# Mutations in a minibinder designed against PilT

The target was the twitching motility protein PilT from Eubacteriales.

Target sequence: MVNLLAGPKGSGKTQKMMELANEQVKACKGNLVFLKNSHRDTRGVGFDIRVVCMDDYPAINNADEYIGFLYGMYSSNLDLECVFIDGLMKHTGINLEDVPGFITRLKQLSAECGIDFYVSLSAEKDSLTGDAYEGCTFLN

Starting binder sequence: NNSSKVRGYAKRLKKEIIIAKNLIKDEQDKKGFYDLEDLMEDLYEKGEISDEEIEWLKEFIEYYRKKIDTPQANRVFNILEDMLEDVQ

All structures and changes in binding described here were predicted by computation, and none was checked experimentally.

## Trial 1: E59N

Glu59, in binder helix 3, only grazed target Phe47. With asparagine, the modelled interaction was essentially unchanged, and the starting design remained the incumbent. Asn59 was equally peripheral, suggesting that the charge mattered little.

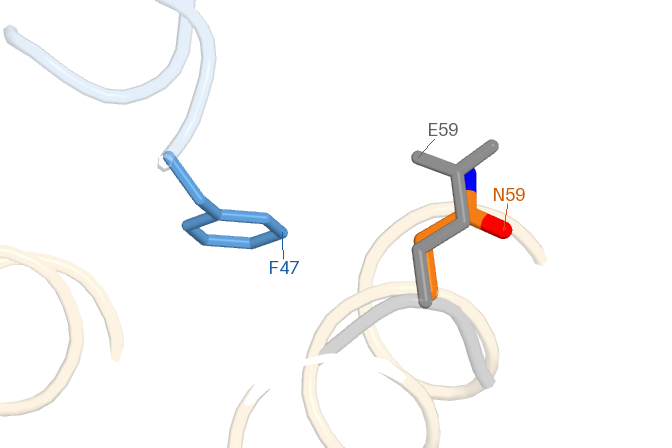
E59N beside target Phe47, with the old side chain gray, the new one orange and target residues blue. Throughout, dashed lines are the polar contacts of just the one model drawn; the discussion ignores those that don't recur across predictions.

## Trial 2: D35I

Asp35, in binder helix 2, hydrogen-bonded to target Thr42 and lay against Thr42 and Arg43. Isoleucine was predicted to be damaging and was dropped. The binder could not be placed reliably, possibly because a branched hydrocarbon offers this polar loop no hydrogen bond.

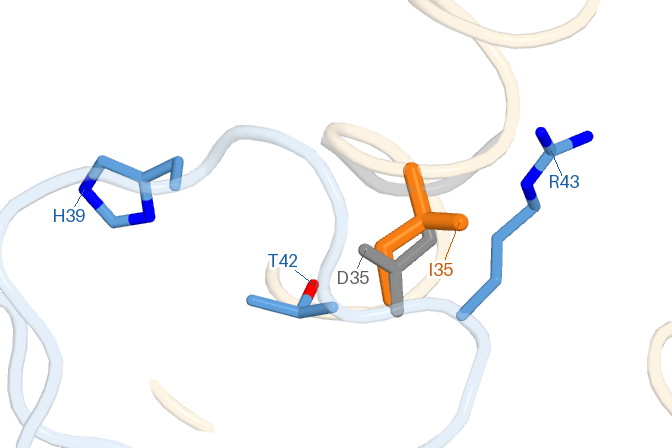
D35I with target His39, Thr42 and Arg43.

## Trial 3: D38F

Binder Asp38, in helix 2, brushed target His39, Arg40, Asp41 and Arg43. Phenylalanine made the modelled interaction stronger, giving a new incumbent. Its ring rested against His39 and Arg40, probably supplying surface that aspartate lacked. Binder Glu41 also gained a salt bridge to Arg40, and binder Asp35 a hydrogen bond to the Arg43 backbone.

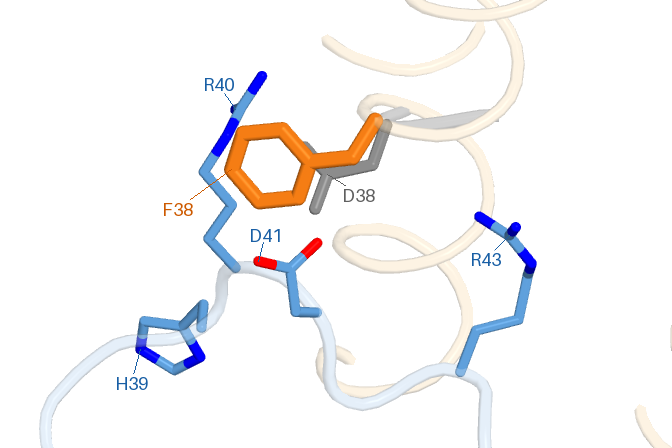
D38F with target His39, Arg40, Asp41 and Arg43.

## Trial 4: K31E, Y34W, D35E and D42R

All four mutations lay in binder helix 2. Lys31 had hydrogen-bonded to the backbone of target Thr42 and Val45, Tyr34 had touched His39, Asp35 had engaged Thr42 and Arg43, and Asp42 had formed a salt bridge with Arg43.

The combination scored below the incumbent and was discarded. No dependable bound structure emerged. Glu31 cannot donate hydrogen bonds as lysine does, and Arg42 might repel target Arg43, but neither was tested alone.

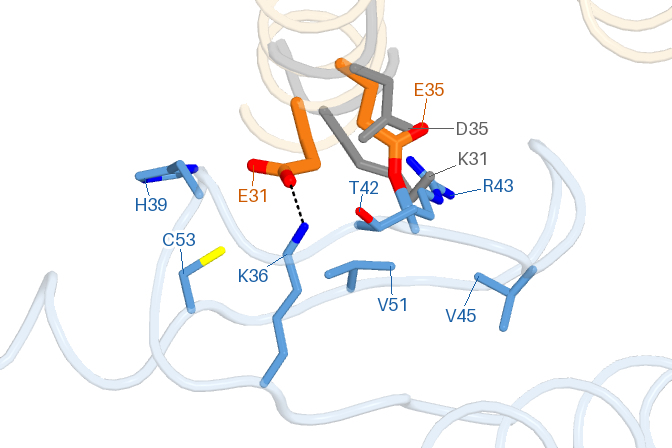
K31E and D35E with target residues including His39, Thr42, Arg43, Val45 and Val51.

## Trial 5: Q28N, K31R, Y34R and Y64H

In binder helix 2, Gln28 had hydrogen-bonded to the backbone of target Ile49 and Val51, Lys31 to that of Thr42 and Val45, and Tyr34 had leaned on His39. Tyr64, in helix 3, had contacted target Phe47. The modelled interaction became much stronger, and all four mutations were carried forward.

Arg31 hydrogen-bonded to the backbone of Thr42, Val45, Gly46 and Ile49, while Arg34 added a hydrogen bond to His39. His64 still met Phe47, but Asn28 made only glancing contacts. Arginine's branching array of donors plausibly suited the loop's carbonyls, although the gain could not be assigned to one mutation.

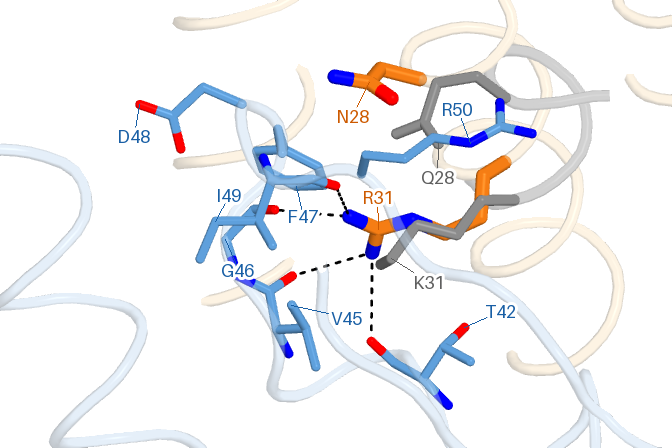
K31R and Q28N with target Thr42 and the stretch from Val45 to Arg50.

## Trial 6: D35H

Binder Asp35 still hydrogen-bonded to target Thr42 and touched Arg43. Histidine scored far below the incumbent and was rejected. It kept those contacts and even bonded to the Arg43 backbone, while binder Leu39 lost touch with Arg43. The ring may have crowded the site, but the contacts did not explain so large a drop.

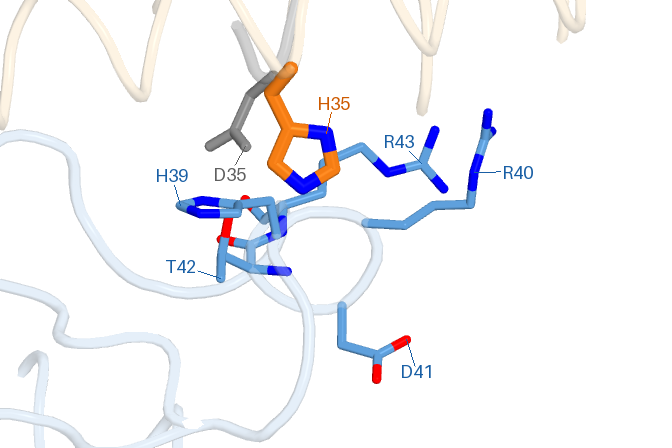
D35H with the target loop from His39 to Arg43.

## Trial 7: D35N

The same binder aspartate, beside target Thr42 and Arg43, was changed to its amide. This was predicted to be tolerated, without displacing the incumbent. Asn35 retained the Thr42 hydrogen bond and the Arg43 contact. Alongside the isoleucine and histidine results, this suggested that compact size and polarity mattered more than charge.

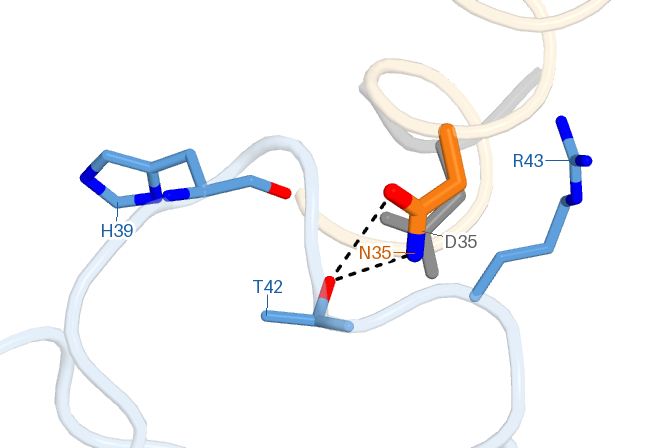
D35N with target His39, Thr42 and Arg43.

## Trial 8: R34F

Binder Arg34 lay against target His39 and hydrogen-bonded to it. Phenylalanine was expected to hurt binding severely and was not kept. It made no lasting target contact, so a nonpolar ring apparently could not replace the long, polar side chain.

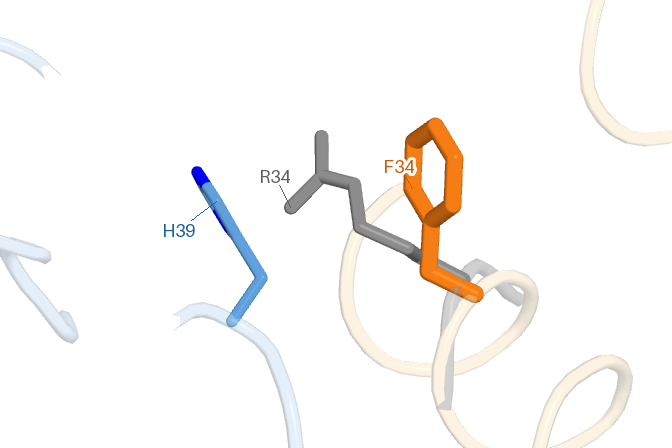
R34F with target His39.

## Trial 9: E59K

Binder Glu59, at the fringe of target Phe47, became lysine. The variant scored level with the incumbent, which was retained. Lys59 also just skimmed Phe47, and probably had no partner to sense the reversed charge.

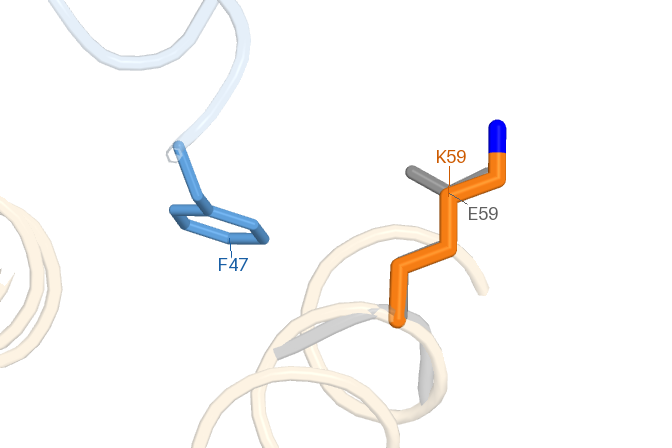
E59K with target Phe47.

## Trial 10: F38Q

Binder Phe38 covered target His39 and Arg40. With glutamine the modelled interaction grew weaker, so phenylalanine stayed. Gln38 made only faint contact with His39, Arg40 and Asp41, consistent with a need for a broad, flat surface.

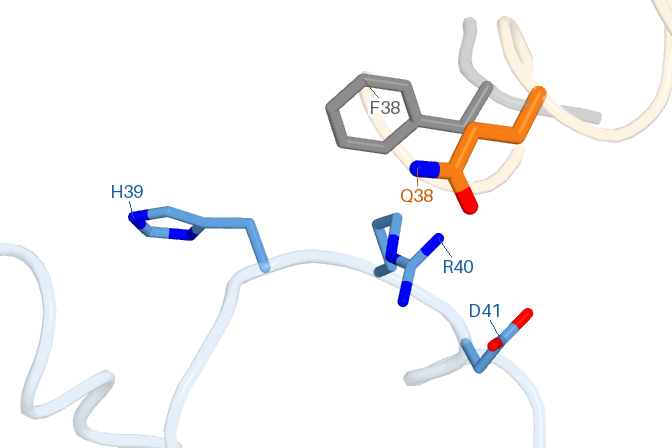
F38Q with target His39, Arg40 and Asp41.

## Trial 11: E27D, R34Y, E59A and F60H

In binder helix 2, Glu27 had touched target Arg50 and Arg34 had hydrogen-bonded to His39. In helix 3, Glu59 had grazed target Phe47 and Phe60 had pressed against it. Together the mutations were predicted to be highly damaging, and none was adopted.

Asp27 gained a salt bridge to Arg50, and Ala59 and His60 both contacted Phe47. However, Tyr34 touched His39 without a hydrogen bond, and binder His64 lost Phe47. The loss at position 34 echoed R34F, but may have been only part of the cause.

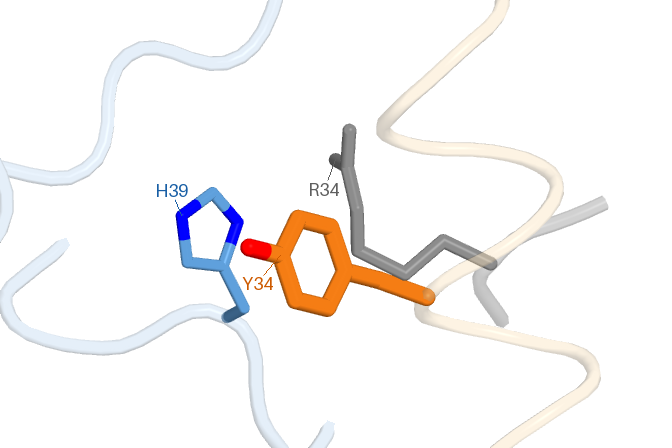
R34Y with target His39.

## Trial 12: E59R

Binder Glu59, marginal to target Phe47, was next replaced with arginine. Predicted binding stayed about the same, and the incumbent stood. Arg59 likewise scarcely reached Phe47, again indicating a permissive position.

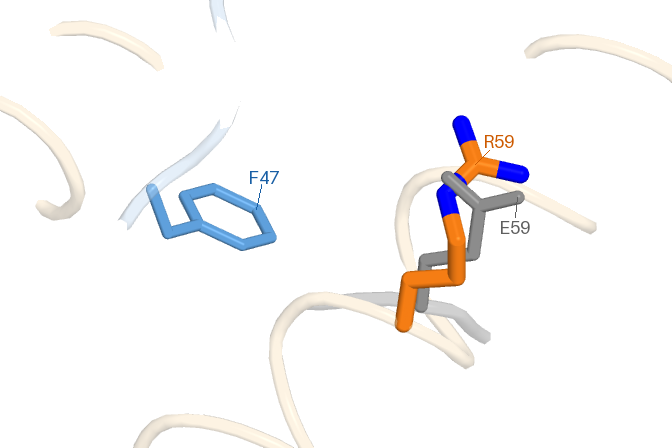
E59R with target Phe47.

## Trial 13: R31T, R34H, L39M and E41M

In binder helix 2, Arg31 had bonded to the target loop's backbone and Arg34 to His39. Leu39 had touched target Arg43, and Glu41 had paired with Arg40. The modelled interaction became much weaker, and the set was discarded.

Thr31 kept only the contact with target Val51, Met41 could form no salt bridge, and binder Asp35 lost Thr42 and Arg43. His34 and Met39 preserved their predecessors' contacts. Binder Asn28 gained hydrogen bonds to the target backbone, which evidently did not compensate. Shortening residue 31 was a plausible contributor, though it was not isolated.

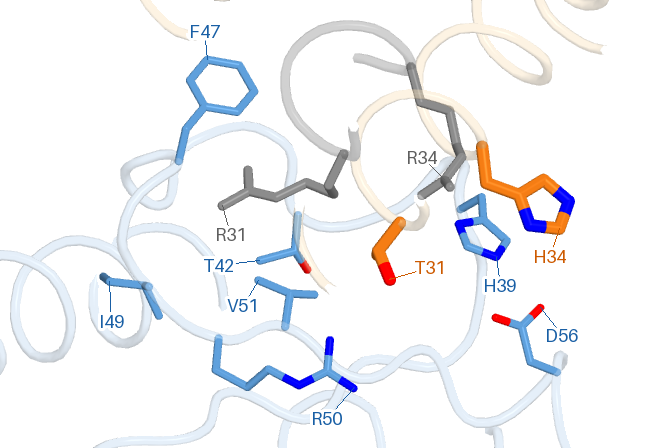
R31T and R34H with target residues including His39, Thr42, Ile49 and Val51.

## Trial 14: F60Y

Phe60, in binder helix 3, sat against target Phe47. Tyrosine was expected to hurt and was rejected. The ring contact survived, leaving the decline unexplained, although the added hydroxyl may have been unwelcome in nonpolar surroundings.

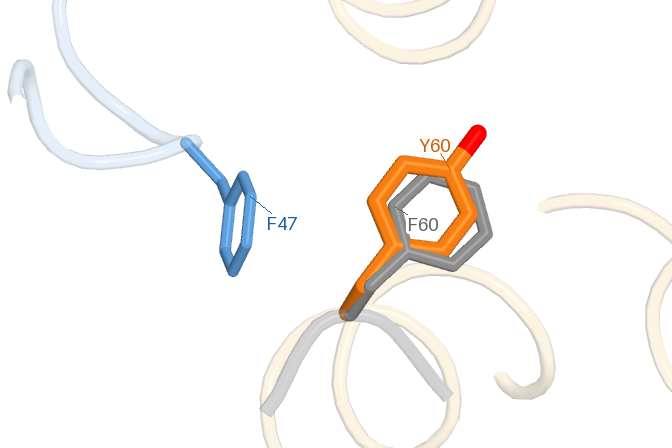
F60Y with target Phe47.

## Trial 15: W56Y

Trp56, in binder helix 3, touched target Arg43 and Phe47 and hydrogen-bonded to the Arg43 backbone. Tyrosine was predicted to be tolerated but brought no advantage, so tryptophan remained. Tyr56 touched both residues without the hydrogen bond, suggesting that aromatic surface was sufficient.

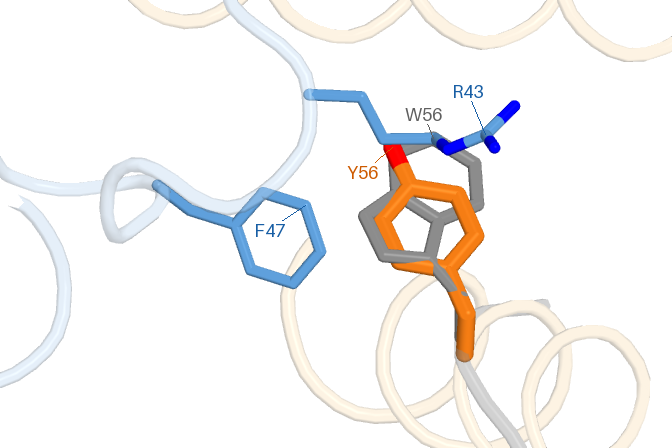
W56Y with target Arg43 and Phe47.

## Trial 16: E81D

Glu81, in binder helix 4, had no persistent contact with the target. Aspartate was predicted to be advantageous, and this design became the incumbent. Asp81 made no such contact either, and binder Trp56 lost its hydrogen bond to the target Arg43 backbone. The contacts did not account for the gain.

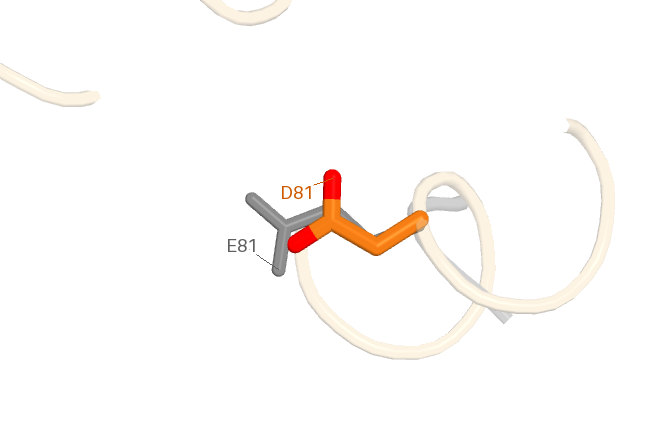
E81D, with no target residue close enough to be drawn.

## Trial 17: F38N

Binder Phe38, resting on target His39 and Arg40, was changed to asparagine. The variant scored below the incumbent and was dropped. Asn38 only brushed His39 and Arg43, and binder Glu41 lost its salt bridge to Arg40. As with aspartate and glutamine, a smaller polar group seemed unable to cover this patch.

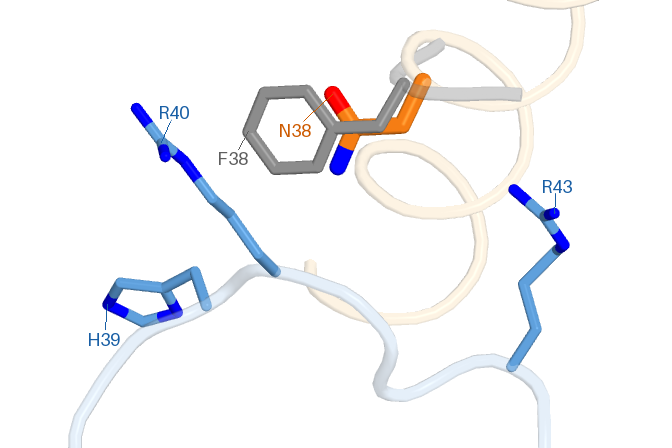
F38N with target His39, Arg40 and Arg43.

## Trial 18: R34D

Binder Arg34, the hydrogen-bonding partner of target His39, became aspartate. The modelled interaction weakened sharply, so arginine was retained. Asp34 had no stable target contact, probably being too short. Binder Phe38 also lost His39 and Glu41 lost its bridge to Arg40, suggesting that Arg34 helped to seat its neighbours.

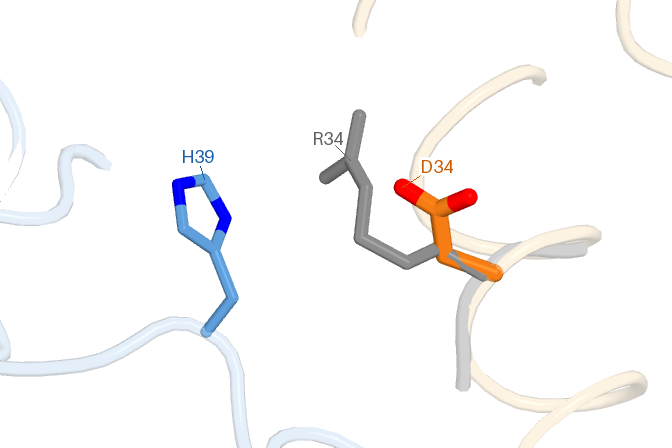
R34D with target His39.

## Trial 19: V6I, N28Q, Y63H and H64Y

Val6, in binder helix 1, made no regular target contact, and Asn28, in helix 2, skimmed target Phe47 to Arg50. In helix 3, Tyr63 had touched target Phe47 and Asp48, and His64 had touched Phe47. This combination scored far below the incumbent and was rejected.

Ile6 remained uninvolved, while Gln28 contacted Arg50 and hydrogen-bonded to the Val51 backbone. His63 and Tyr64 both met Phe47, but the Asp48 contact disappeared. That loss may have contributed, yet the contacts gave no clear explanation.

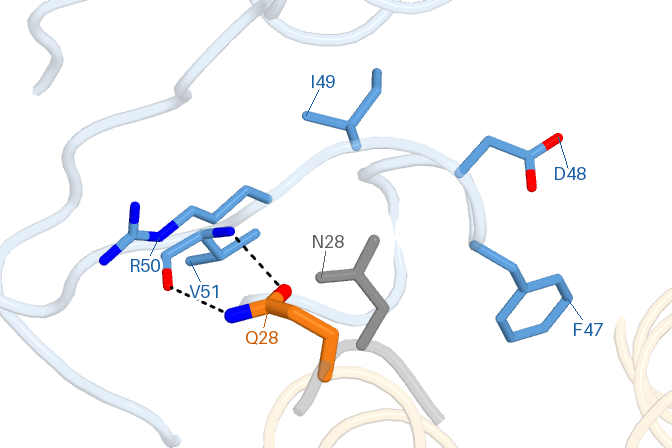
N28Q with target Phe47, Asp48, Ile49, Arg50 and Val51.

## The final design

The best design carried Q28N, K31R, Y34R, D38F, Y64H and E81D. It scored far above the starting binder, and its interface was predicted with confidence.

Final binder sequence: NNSSKVRGYAKRLKKEIIIAKNLIKDENDKRGFRDLEFLMEDLYEKGEISDEEIEWLKEFIEYHRKKIDTPQANRVFNILDDMLEDVQ

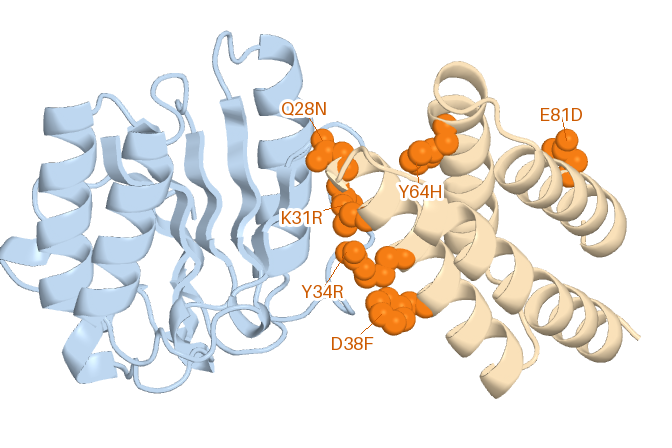
The final complex, with the target pale blue, the binder pale orange and side chains that differ from the start as orange spheres.

## What the predictions favored

The modelled interface centered on the target loop from His39 to Ile49. On binder helix 2, the predictions favored a long hydrogen-bond donor at position 31, with arginine reaching the loop's backbone, although this position was only changed in combinations. Single mutations supported arginine at 34 for target His39, a compact aspartate or asparagine at 35 for Thr42, and phenylalanine at 38 over His39 and Arg40. Binder Glu41 and Asp42 complemented target Arg40 and Arg43, and Leu39 flanked Arg43, but none was tested alone.

On binder helix 3, the favored design surrounded target Phe47 with rings at positions 56, 60, 63 and 64. Tryptophan or tyrosine served at 56, phenylalanine was preferred to tyrosine at 60, and position 59 accepted either charge or none.

The predictions argued against phenylalanine or aspartate at binder position 34, isoleucine or histidine at 35, and smaller polar residues at 38. They also cautioned against judging by contacts alone, since D35H added a hydrogen bond yet scored far lower, while E81D was expected to help from outside the interface.